# Fitting an antibody to the helices and loops of EspC

How does an antibody grip a surface that is both greasy and charged? This site on the excreted virulence factor EspC sets methionines and aromatic rings among acidic and basic side chains. Covering the nonpolar patches can release water, but burying a polar group is costly unless it finds a partner.

Every structure and binding effect here comes from computational prediction, with nothing measured.

The target: MLEEKLDTLSQMMAQHMARPFPPGFRGLNIEDEDMVMLDADAYGWATRVLKGPLSAQYRSGLAQLTLACERVLPAIDDQYAAQYYEHVHDMVVLAAEIESLREK

The starting antibody Fv: VH: QVHLVQSGAEVKKPGASVKVSCKASGYTFALYFVHWVRQAPGQRLEWMGWIIPYYDYERYSQKFQDRVTITRDTSASTAYMELSSLRSEDTAVYYCALGDPDNLPGALDIWGQGTMVTVSS VL: DIVMTQSPDSLAVSLGERATINCKSSQNLLDKFIYGYSLAWYQQKPGQPPKLLFYWVSNRASGVPDRFSGSGSGTDFTLTISSLQAEDVAVYYCHQSNRYLTTFGGGTKVEIK

Predicted structure:
């Protein structure tokens, strides 16, 4: 249900903030994505979804963010960084699911 | 809300450095982009750079990258811009501004009051 | 780099008449929409910091009067004041915001004729 998904997203964001940003990833680009900016964008979109429904323009941006996460994940060799960005991707996917439910 | 309060006006000689502070109140500072934008008298707005305090991660415009350093003190909710090797052309008002409150790329909706820096011999 | 070109440099308009300010980007802003391409408009009065009017082309900032509108697509964008008021005398800037390449237009000074 929507409320359960919002609670889950909030918990995932708290878990994300408790994890240190991967060493050596400040300034790193993978698949044309700045890895700091990808993380910051994921957090920002998730925060906005928790505050309320996105506009259509912002939903388009969330979809592009999801695709960006999918492009970078296979290229991450470091085990900690891979787990870190898998969590980022899971947050973005859940945010997109919430927005899909809000459209109906 | 969020308010940005900048340090006071500065008068400097050529070759000196200046450090301007920007204190945020009423908001969580760490995850916002803090931008620095200057404006010489009668001139256009010029973007200098930004920092994301949480990551201690900054970007600079190419024009300023050799002379500007943007830093922060997260515990004081304060960002700093230091410009070195000052010239008379650096006489301007220096603004800090916050990017979109949701950390999204976009507009600068919160501006500091500006800090006048005068460089004269 | 993305160059933002505003026209005209200055504009004199009678009270109650329409003011139209154009902004042209050197690249299509739609292609980078998700990662920081947005077009904003600012109003700046003498001795004051800029004030946000519009973000993402046509999204109105809080407190902006209905007589202002933002429009455009691709490389061509417009700020319109449908009925100029005395308090609208200012310099107007367009702003392209990319997370790496943030560029202001040169400004358009709006005056009463």
């Amino acid at each position: 249900m929507l409320e359960e998904k919002l609670d889950t997203l909030s918990q995932m964001m708290a878990q994300h903030m408790a994890r240190p940003f991967p060493p050596g990833f400040r300034g790193l680009n993978i698949e044309d994505e700045d890895m700091v900016m990808l993380d910051a964008d994921a957090y920002g979109w998730a925060t906005r979804v928790l505050k309320g429904p996105l506009s259509a323009q912002y939903r388009s941006g969330l979809a592009q963010l999801t695709l960006a996460c999918e492009r970078v994940l296979p290229a991450i060799d470091d085990q900690y960084a891979a787990q870190y960005y898998e969590h980022v991707h899971d947050m973005v996917v859940l945010a997109a699911e919430i927005e899909s439910l809000r459209e109906k | 809300q969020v308010h940005l309060v900048q340090s006071g006006a500065e008068v400097k000689k050529p070759g000196a450095s200046v450090k301007v502070s920007c204190k945020a109140s009423g908001y969580t500072f760490a995850l916002y982009f803090v931008h620095w934008v200057r404006q010489a008298p009668g001139q256009r707005l010029e973007w200098m750079g930004w920092i994301i305090p949480y990551y201690d991660y900054e970007r600079y415009s190419q024009k300023f990258q050799d002379r500007v350093t943007i830093t922060r003190d997260t515990s004081a909710s304060t960002a700093y811009m230091e410009l070195s090797s000052l010239r008379s052309e650096d006489t301007a008002v220096y603004y800090c501004a916050l990017g979109d409150p949701d950390n999204l790329p976009g507009a600068l909706d919160i501006w500091g009051q500006g800090t006048m820096v005068t460089v004269s011999s | 780099d993305i160059v933002m070109t505003q026209s005209p440099d200055s504009l004199a308009v009678s009270l109650g008449e329409r003011a139209t300010i154009n902004c042209k980007s050197s690249q299509n802003l739609l292609d980078k929409f998700i990662y920081g391409y947005s077009l904003a408009w600012y109003q700046q009065k003498p001795g004051q910091p800029p004030k946000l009017l519009f973000y993402w082309v046509s999204n109105r900032a809080s407190g902006v009067p209905d007589r202002f509108s933002g429009s455009g697509s691709g490389t061509d964008f417009t700020l319109t004041i449908s009925s100029l008021q005395a308090e609208d005398v200012a310099v107007y800037y367009c702003h392209q915001s990319n997370r790496y390449l943030t560029t202001f237009g040169g400004g358009t000074k709006v005056e009463i004729k």

Residues are numbered sequentially along each chain, without a standard antibody scheme. Each mutant is made from, and compared with, the best design so far, called the template.

## CDR-H2 and the target loop around Arg26

The model says that changing heavy-chain Asp56 to Gly weakens the interface. The aspartate only brushes the target's Arg26, while the glycine hydrogen-bonds to it through the backbone. That new bond does not explain the loss; perhaps glycine leaves the loop too flexible.

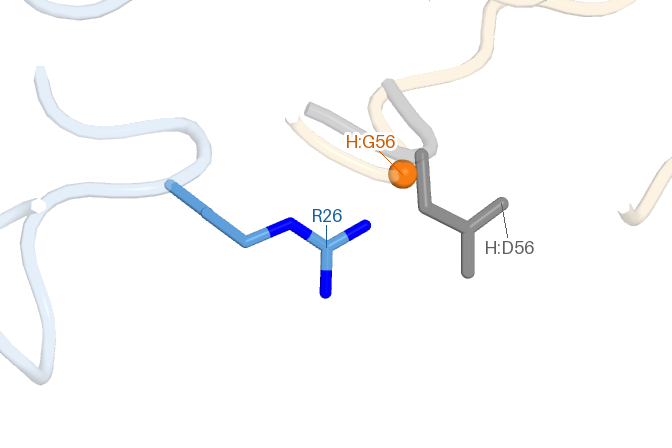
Heavy-chain Asp56 to Gly beside the target's Arg26, with the old side chain gray, the new one orange and target residues blue. Only one of the repeated predictions is pictured each time, with dashes for its possible hydrogen bonds; the discussion ignores those that don't recur across predictions.

Heavy-chain Tyr57 to Thr is likely very detrimental to binding. The tyrosine lies against the target's Arg26, Gly27, Asp34, Val36 and Met37 and hydrogen-bonds to Asp34. Threonine keeps only the Val36 contact. It also has a hydroxyl, but presumably lacks the reach and broad face that this patch needs.

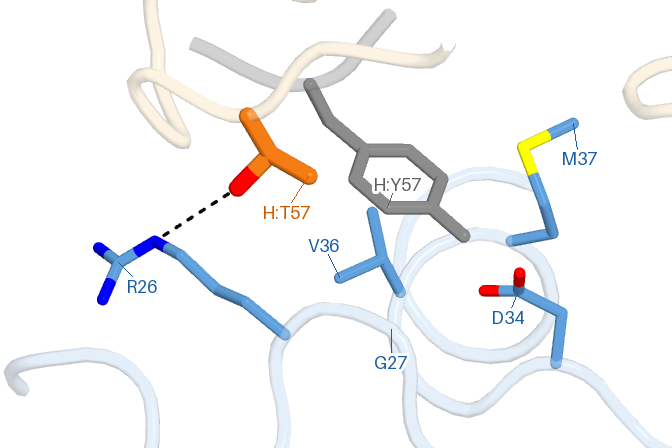
Heavy-chain Tyr57 to Thr with the target's Arg26, Gly27, Asp34, Val36 and Met37.

A mutant bearing heavy-chain Tyr55 to His, heavy-chain Asp56 to Tyr and light-chain Tyr55 to Trp is predicted to engage EspC far less tightly than the template. Heavy-chain Tyr55 packs against the target's Phe21, Val36, Asp39 and Ala40, and hydrogen-bonds to Asp39 and the Ala40 backbone. Histidine keeps Asp39 but trades the nonpolar partners for His16 and Tyr84.

The new Tyr56 bonds to the target's Arg26 through its backbone, and the light-chain tryptophan makes no lasting contact. The pose shifts, and heavy-chain Tyr57 lets go of the target's Asp34 and Met37. Disrupted CDR-H2 packing is a plausible cause, though the changes cannot be separated here.

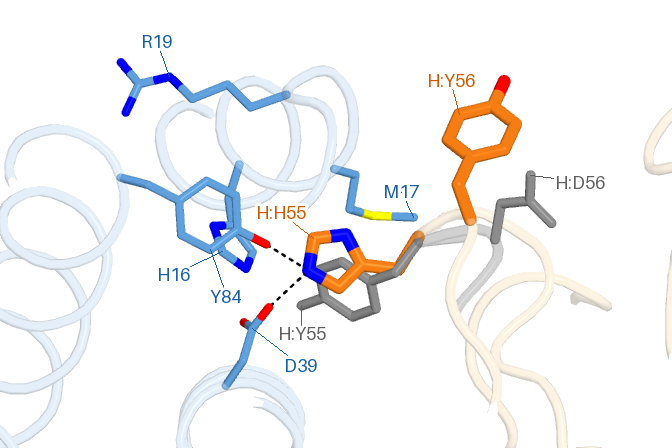
Heavy-chain Tyr55 to His and Asp56 to Tyr near the target's His16, Asp39 and Tyr84, with the old binder laid onto the new pose.

## CDR-H3 and the light-chain loops

According to the model, heavy-chain Asp102 to Glu leaves the interface about as strong. Both acids form a salt bridge with the target's Lys51. Glutamate adds packing on Thr47 and a bond from its backbone to Arg48, without evident benefit. The flexible lysine probably accommodates either length.

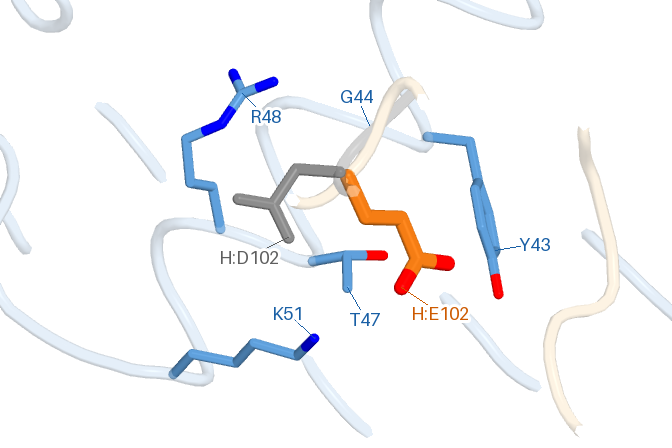
Heavy-chain Asp102 to Glu with the target's Thr47, Arg48 and Lys51.

Light-chain Phe33 to Ile is likely neutral for binding. The phenylalanine has no stable contact, and isoleucine merely grazes the target's Asp41 and Leu65. A little packing is lost elsewhere, but this CDR-L1 position seems to bear little load.

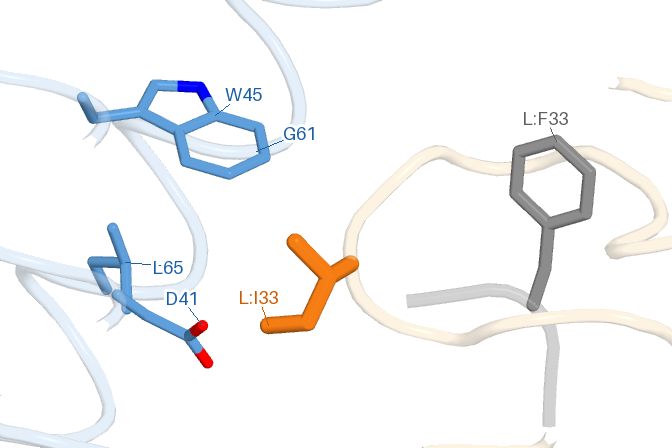
Light-chain Phe33 to Ile near the target's Asp41 and Leu65, with the old binder laid onto the new pose.

With light-chain Tyr100 to His, the antibody is expected to bind about as tightly as the template. Tyrosine rests on the target's Asp34 and Met37. In a shifted pose, histidine keeps Met37 and hydrogen-bonds to Asp41, which may offset the lost packing. None of the mutants so far replaces the starting design.

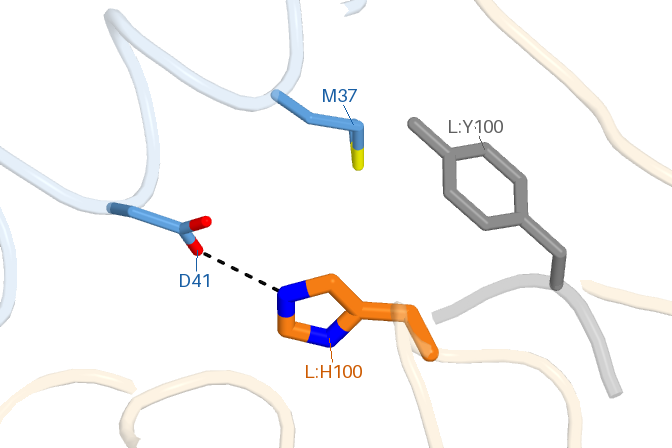
Light-chain Tyr100 to His with the target's Met37 and Asp41, with the old binder laid onto the new pose.

## Around the target's Met37, Asp39 and Lys51

The model says that heavy-chain Tyr55 to Arg, Asp56 to Pro and Asp102 to Gln together weaken the interface greatly. Arginine forms a salt bridge with the target's Asp39 and touches Phe21 and Tyr84, but abandons Val36 and Ala40. Proline's backbone bonds to the target's Arg26. Uncharged glutamine loses the Lys51 salt bridge, and its backbone bonds to the target's Tyr58 as the pose shifts. No single change can be blamed, but an attractive new charge pair does not rescue the combination.

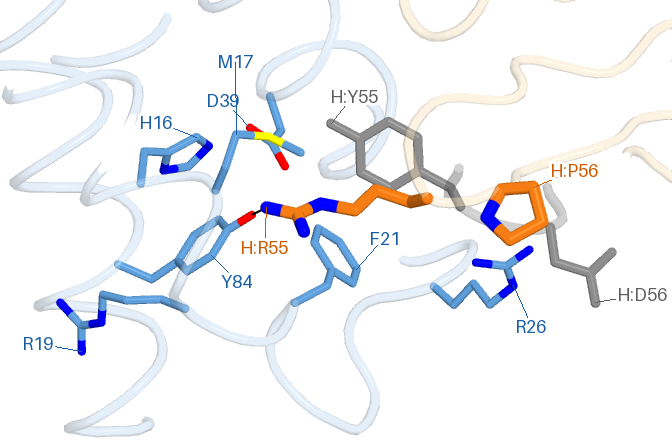
Heavy-chain Tyr55 to Arg and Asp56 to Pro near the target's Phe21, Arg26, Asp39 and Tyr84.

Heavy-chain Ile52 to Thr is likely highly detrimental to binding. Isoleucine only skims the target's Val36, Met37 and Ala40, yet with threonine the model cannot place the antibody with confidence. Such light contacts hardly explain this. Isoleucine may support the neighboring tyrosines, or a hydroxyl may be unwelcome in this nonpolar spot.

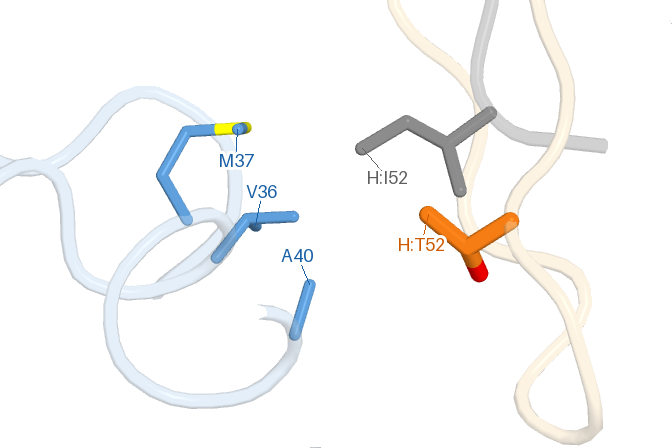
Heavy-chain Ile52 to Thr with the target's Val36, Met37 and Ala40.

The antibody bearing heavy-chain Pro101 to Asn, light-chain Phe33 to Asn and light-chain Arg99 to Tyr is predicted to bind more tightly, and it becomes the template. Where proline had no steady contact, Asn101 hydrogen-bonds to the backbone of the target's Ala40. Light-chain position 33 stays disengaged.

Arg99 had packed on the target's Met37, bonded to its backbone and formed a salt bridge with Asp41. Tyrosine only brushes these residues and Glu33. The credit belongs to the set, but that salt bridge is apparently dispensable in this context.

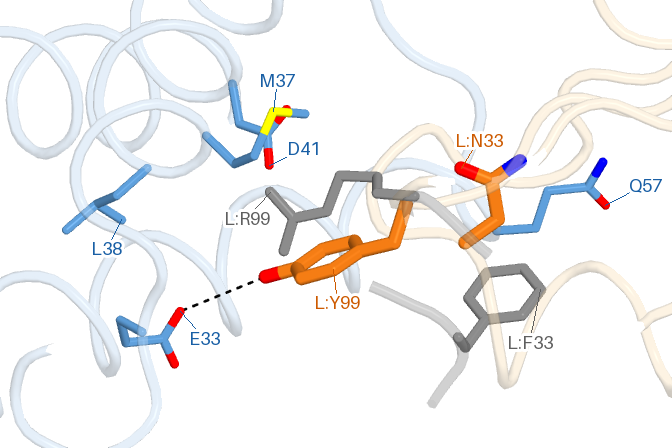
Light-chain Arg99 to Tyr and Phe33 to Asn, with the target's Glu33, Met37, Asp41 and Gln57.

In the model, combining heavy-chain Ile52 to Val, heavy-chain Tyr55 to Leu and light-chain Tyr100 to Gly severely weakens the interface. No reliable pose emerges, so the new contacts are unknown. Leucine cannot make tyrosine's side-chain hydrogen bonds to the target's Asp39 and Ala40, while valine and glycine remove bulk beside Met37. Any of these could contribute.

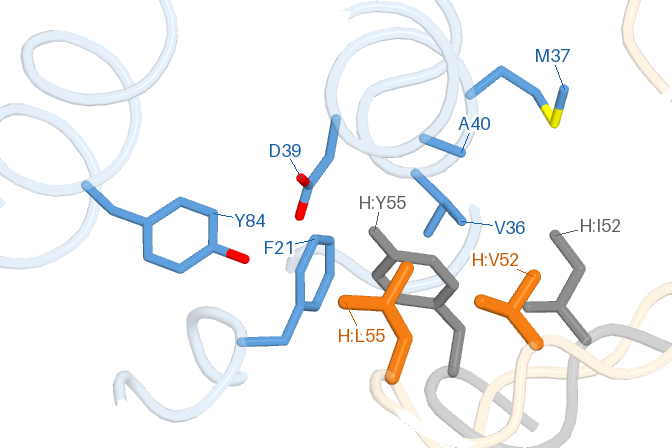
Heavy-chain Tyr55 to Leu and Ile52 to Val near the target's Phe21, Val36, Met37, Asp39 and Ala40.

Heavy-chain Trp50 to Val is likely detrimental to binding. The indole ring packs against the target's Met37, while valine makes no steady contact. Methionine's polarizable sulfur suits aromatic faces, although the large ring may also brace the antibody's own loops.

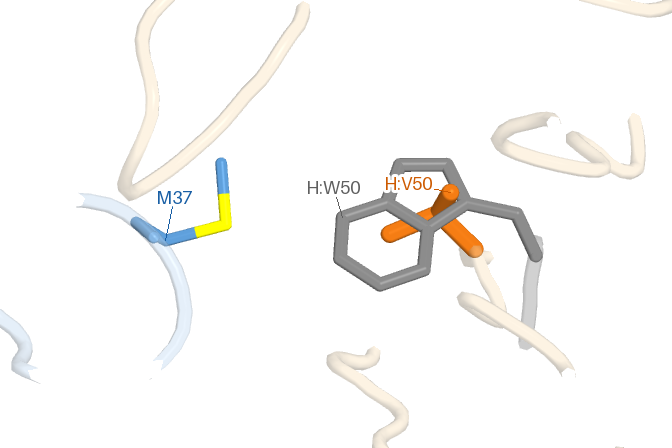
Heavy-chain Trp50 to Val beside the target's Met37.

With heavy-chain Asn103 to Asp, predicted binding is about as tight as the template's. A hydrogen bond to the target's Lys51 becomes a salt bridge with some packing. Meanwhile the pose shifts and heavy-chain Asp56 loses its backbone bond to the target's Arg26. That loss, or the cost of stripping water from a charge, may cancel the gain.

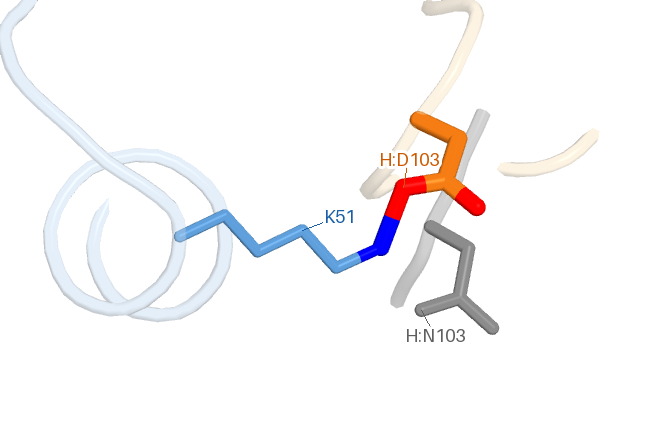
Heavy-chain Asn103 to Asp beside the target's Lys51.

## CDR-H1 and the edges of the site

The model says heavy-chain Phe29 to Ser strengthens the interface, so this change is carried forward. Neither residue has a steady contact with EspC, and heavy-chain Trp50 even loses its packing on the target's Met37. The contacts offer no explanation, though the smaller side chain might let CDR-H1 settle differently.

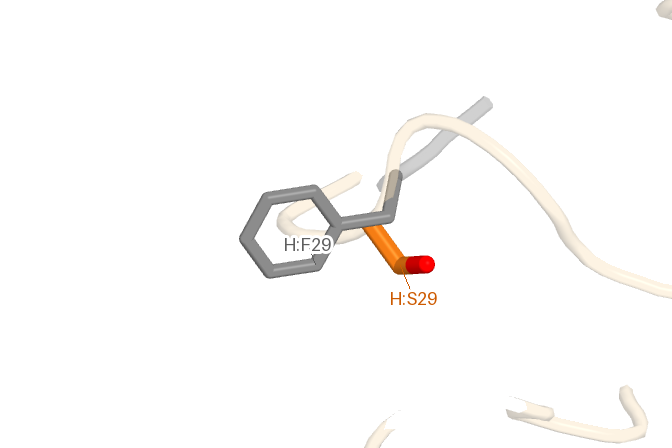
Heavy-chain Phe29 to Ser, with the old binder laid onto the new pose and no target residue close enough to draw.

Heavy-chain Leu31 to Met, heavy-chain Asn101 to Lys and light-chain Trp56 to Phe are together likely detrimental to binding. Methionine keeps leucine's contact with the target's Tyr43 and exchanges Ala40 for Met17. Phenylalanine, like tryptophan, packs on the target's Tyr58. In this template the backbone of Asn101 bonds to the target's Arg48, whereas lysine has no lasting contact. Repulsion between those positive charges is one possibility, but nothing isolates it.

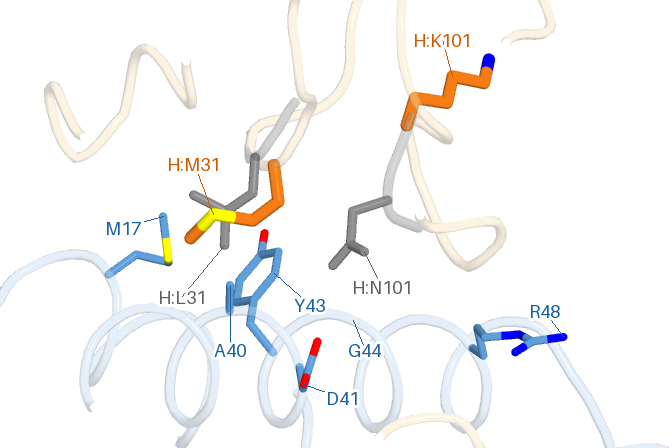
Heavy-chain Asn101 to Lys and Leu31 to Met near the target's Met17, Ala40, Tyr43 and Arg48.

The antibody bearing heavy-chain Leu104 to Phe is expected to hold EspC about as tightly as the template. Neither side chain settles against the target, so the ring seems to have nothing to grip. Elsewhere, heavy-chain Trp50 regains the target's Met37 and light-chain Lys32 loses a salt bridge to the target's Glu33.

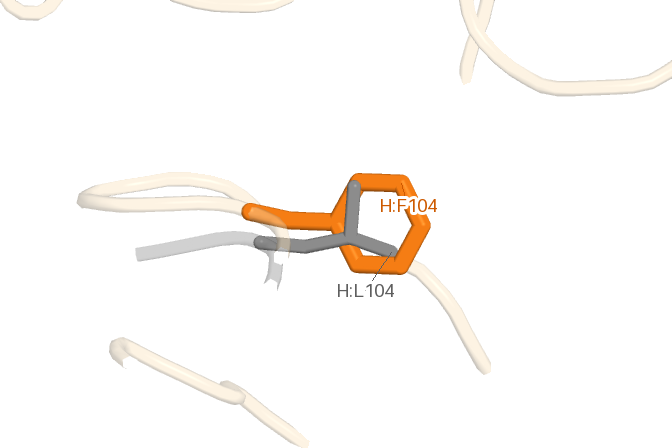
Heavy-chain Leu104 to Phe, with no target residue close enough to draw.

By the model's account, heavy-chain Leu31 to Ile strengthens the interface, and this mutant becomes the template. Packing moves from the target's Ala40 and Tyr43 to Met17 and Tyr43. Methionine reached the same partners, so the wider adjustments may matter more. The heavy-chain Ala30 backbone now bonds to the target's Tyr43, heavy-chain Asp102 packs on the target's Gly44, and light-chain Trp56 meets the target's Trp45. Isoleucine's branch near the backbone may help seat the loop.

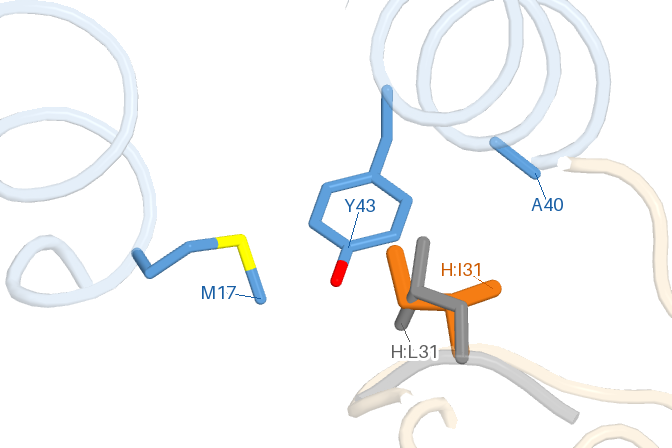
Heavy-chain Leu31 to Ile with the target's Met17, Ala40 and Tyr43.

Light-chain Tyr55 to Trp, now on its own, is likely neutral for binding and is not kept. This framework tyrosine just grazes the target's Tyr58, and tryptophan makes no stable contact. The heavy-chain Ala30 bond and the packing on the target's Gly44 disappear at little apparent cost, so neither looks essential. The result also suggests that the heavy-chain changes drove the loss in the earlier mutant containing this tryptophan.

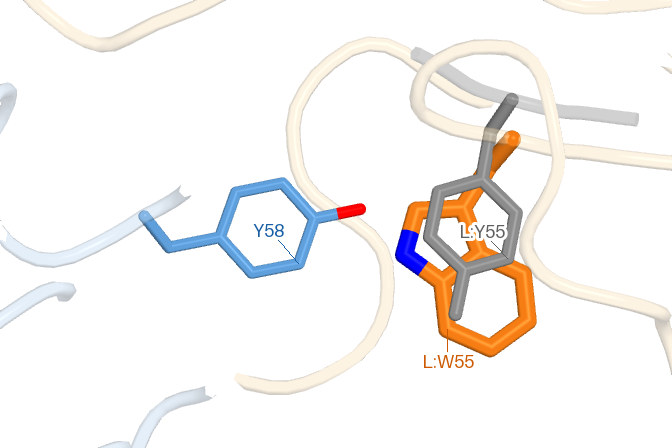
Light-chain Tyr55 to Trp beside the target's Tyr58.

With heavy-chain Ile31 to Tyr, the antibody is predicted to bind less tightly than the template. Tyrosine keeps the target's Met17 and Tyr43 and adds Ala40. The heavy-chain Ala30 bond and the packing on the target's Gly44 vanish again, but the preceding mutant tolerated that. The contacts leave the decline unexplained; the ring may simply be too bulky.

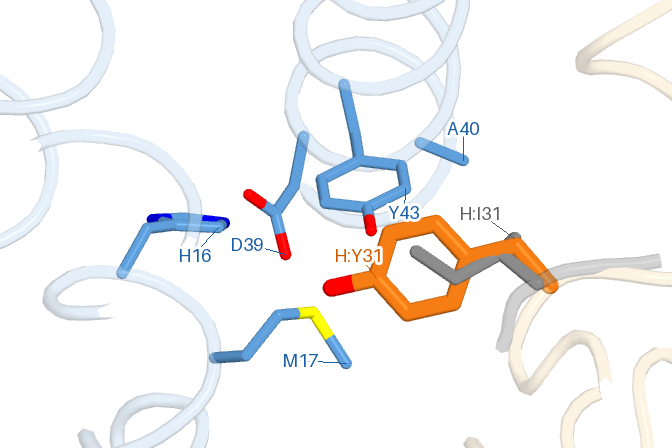
Heavy-chain Ile31 to Tyr with the target's Met17, Ala40 and Tyr43.

## The whole interface

The best design carries heavy-chain Phe29 to Ser, Leu31 to Ile and Pro101 to Asn, plus light-chain Phe33 to Asn and Arg99 to Tyr. Its modelled interface is confident, and it is predicted to bind far better than the start.

Its sequence: VH: QVHLVQSGAEVKKPGASVKVSCKASGYTSAIYFVHWVRQAPGQRLEWMGWIIPYYDYERYSQKFQDRVTITRDTSASTAYMELSSLRSEDTAVYYCALGDNDNLPGALDIWGQGTMVTVSS VL: DIVMTQSPDSLAVSLGERATINCKSSQNLLDKNIYGYSLAWYQQKPGQPPKLLFYWVSNRASGVPDRFSGSGSGTDFTLTISSLQAEDVAVYYCHQSNYYLTTFGGGTKVEIK

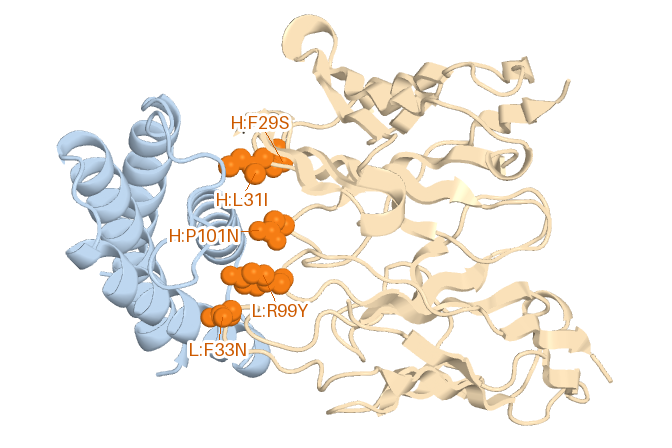
The final complex, with EspC pale blue, the antibody pale orange and side chains that differ from the start as orange spheres.

The predictions favor an aromatic core in heavy-chain CDR-H2. Tyr55 and Tyr57 cover nonpolar surface while bonding to the target's Asp39 and Asp34 respectively, and Trp50 and Ile52 sit against the target's Met37. In CDR-H1, they favor isoleucine at position 31, against the target's Met17 and Tyr43, and serine at position 29.

Facing the target's Arg48 and Lys51, polar or acidic side chains at heavy-chain positions 101 to 103 fit the models, with no clear reward for extra charge. Light-chain Tyr35 and Trp56 supply aromatic packing near the target's Leu65 and Tyr58, and light-chain position 100 accepts tyrosine or histidine beside the target's Met37.

The predictions argue against shrinking the CDR-H2 aromatics, putting threonine at heavy-chain position 52 or glycine at 56, and crowding position 31 with tyrosine. Larger rings at positions that do not reach EspC bring no predicted benefit.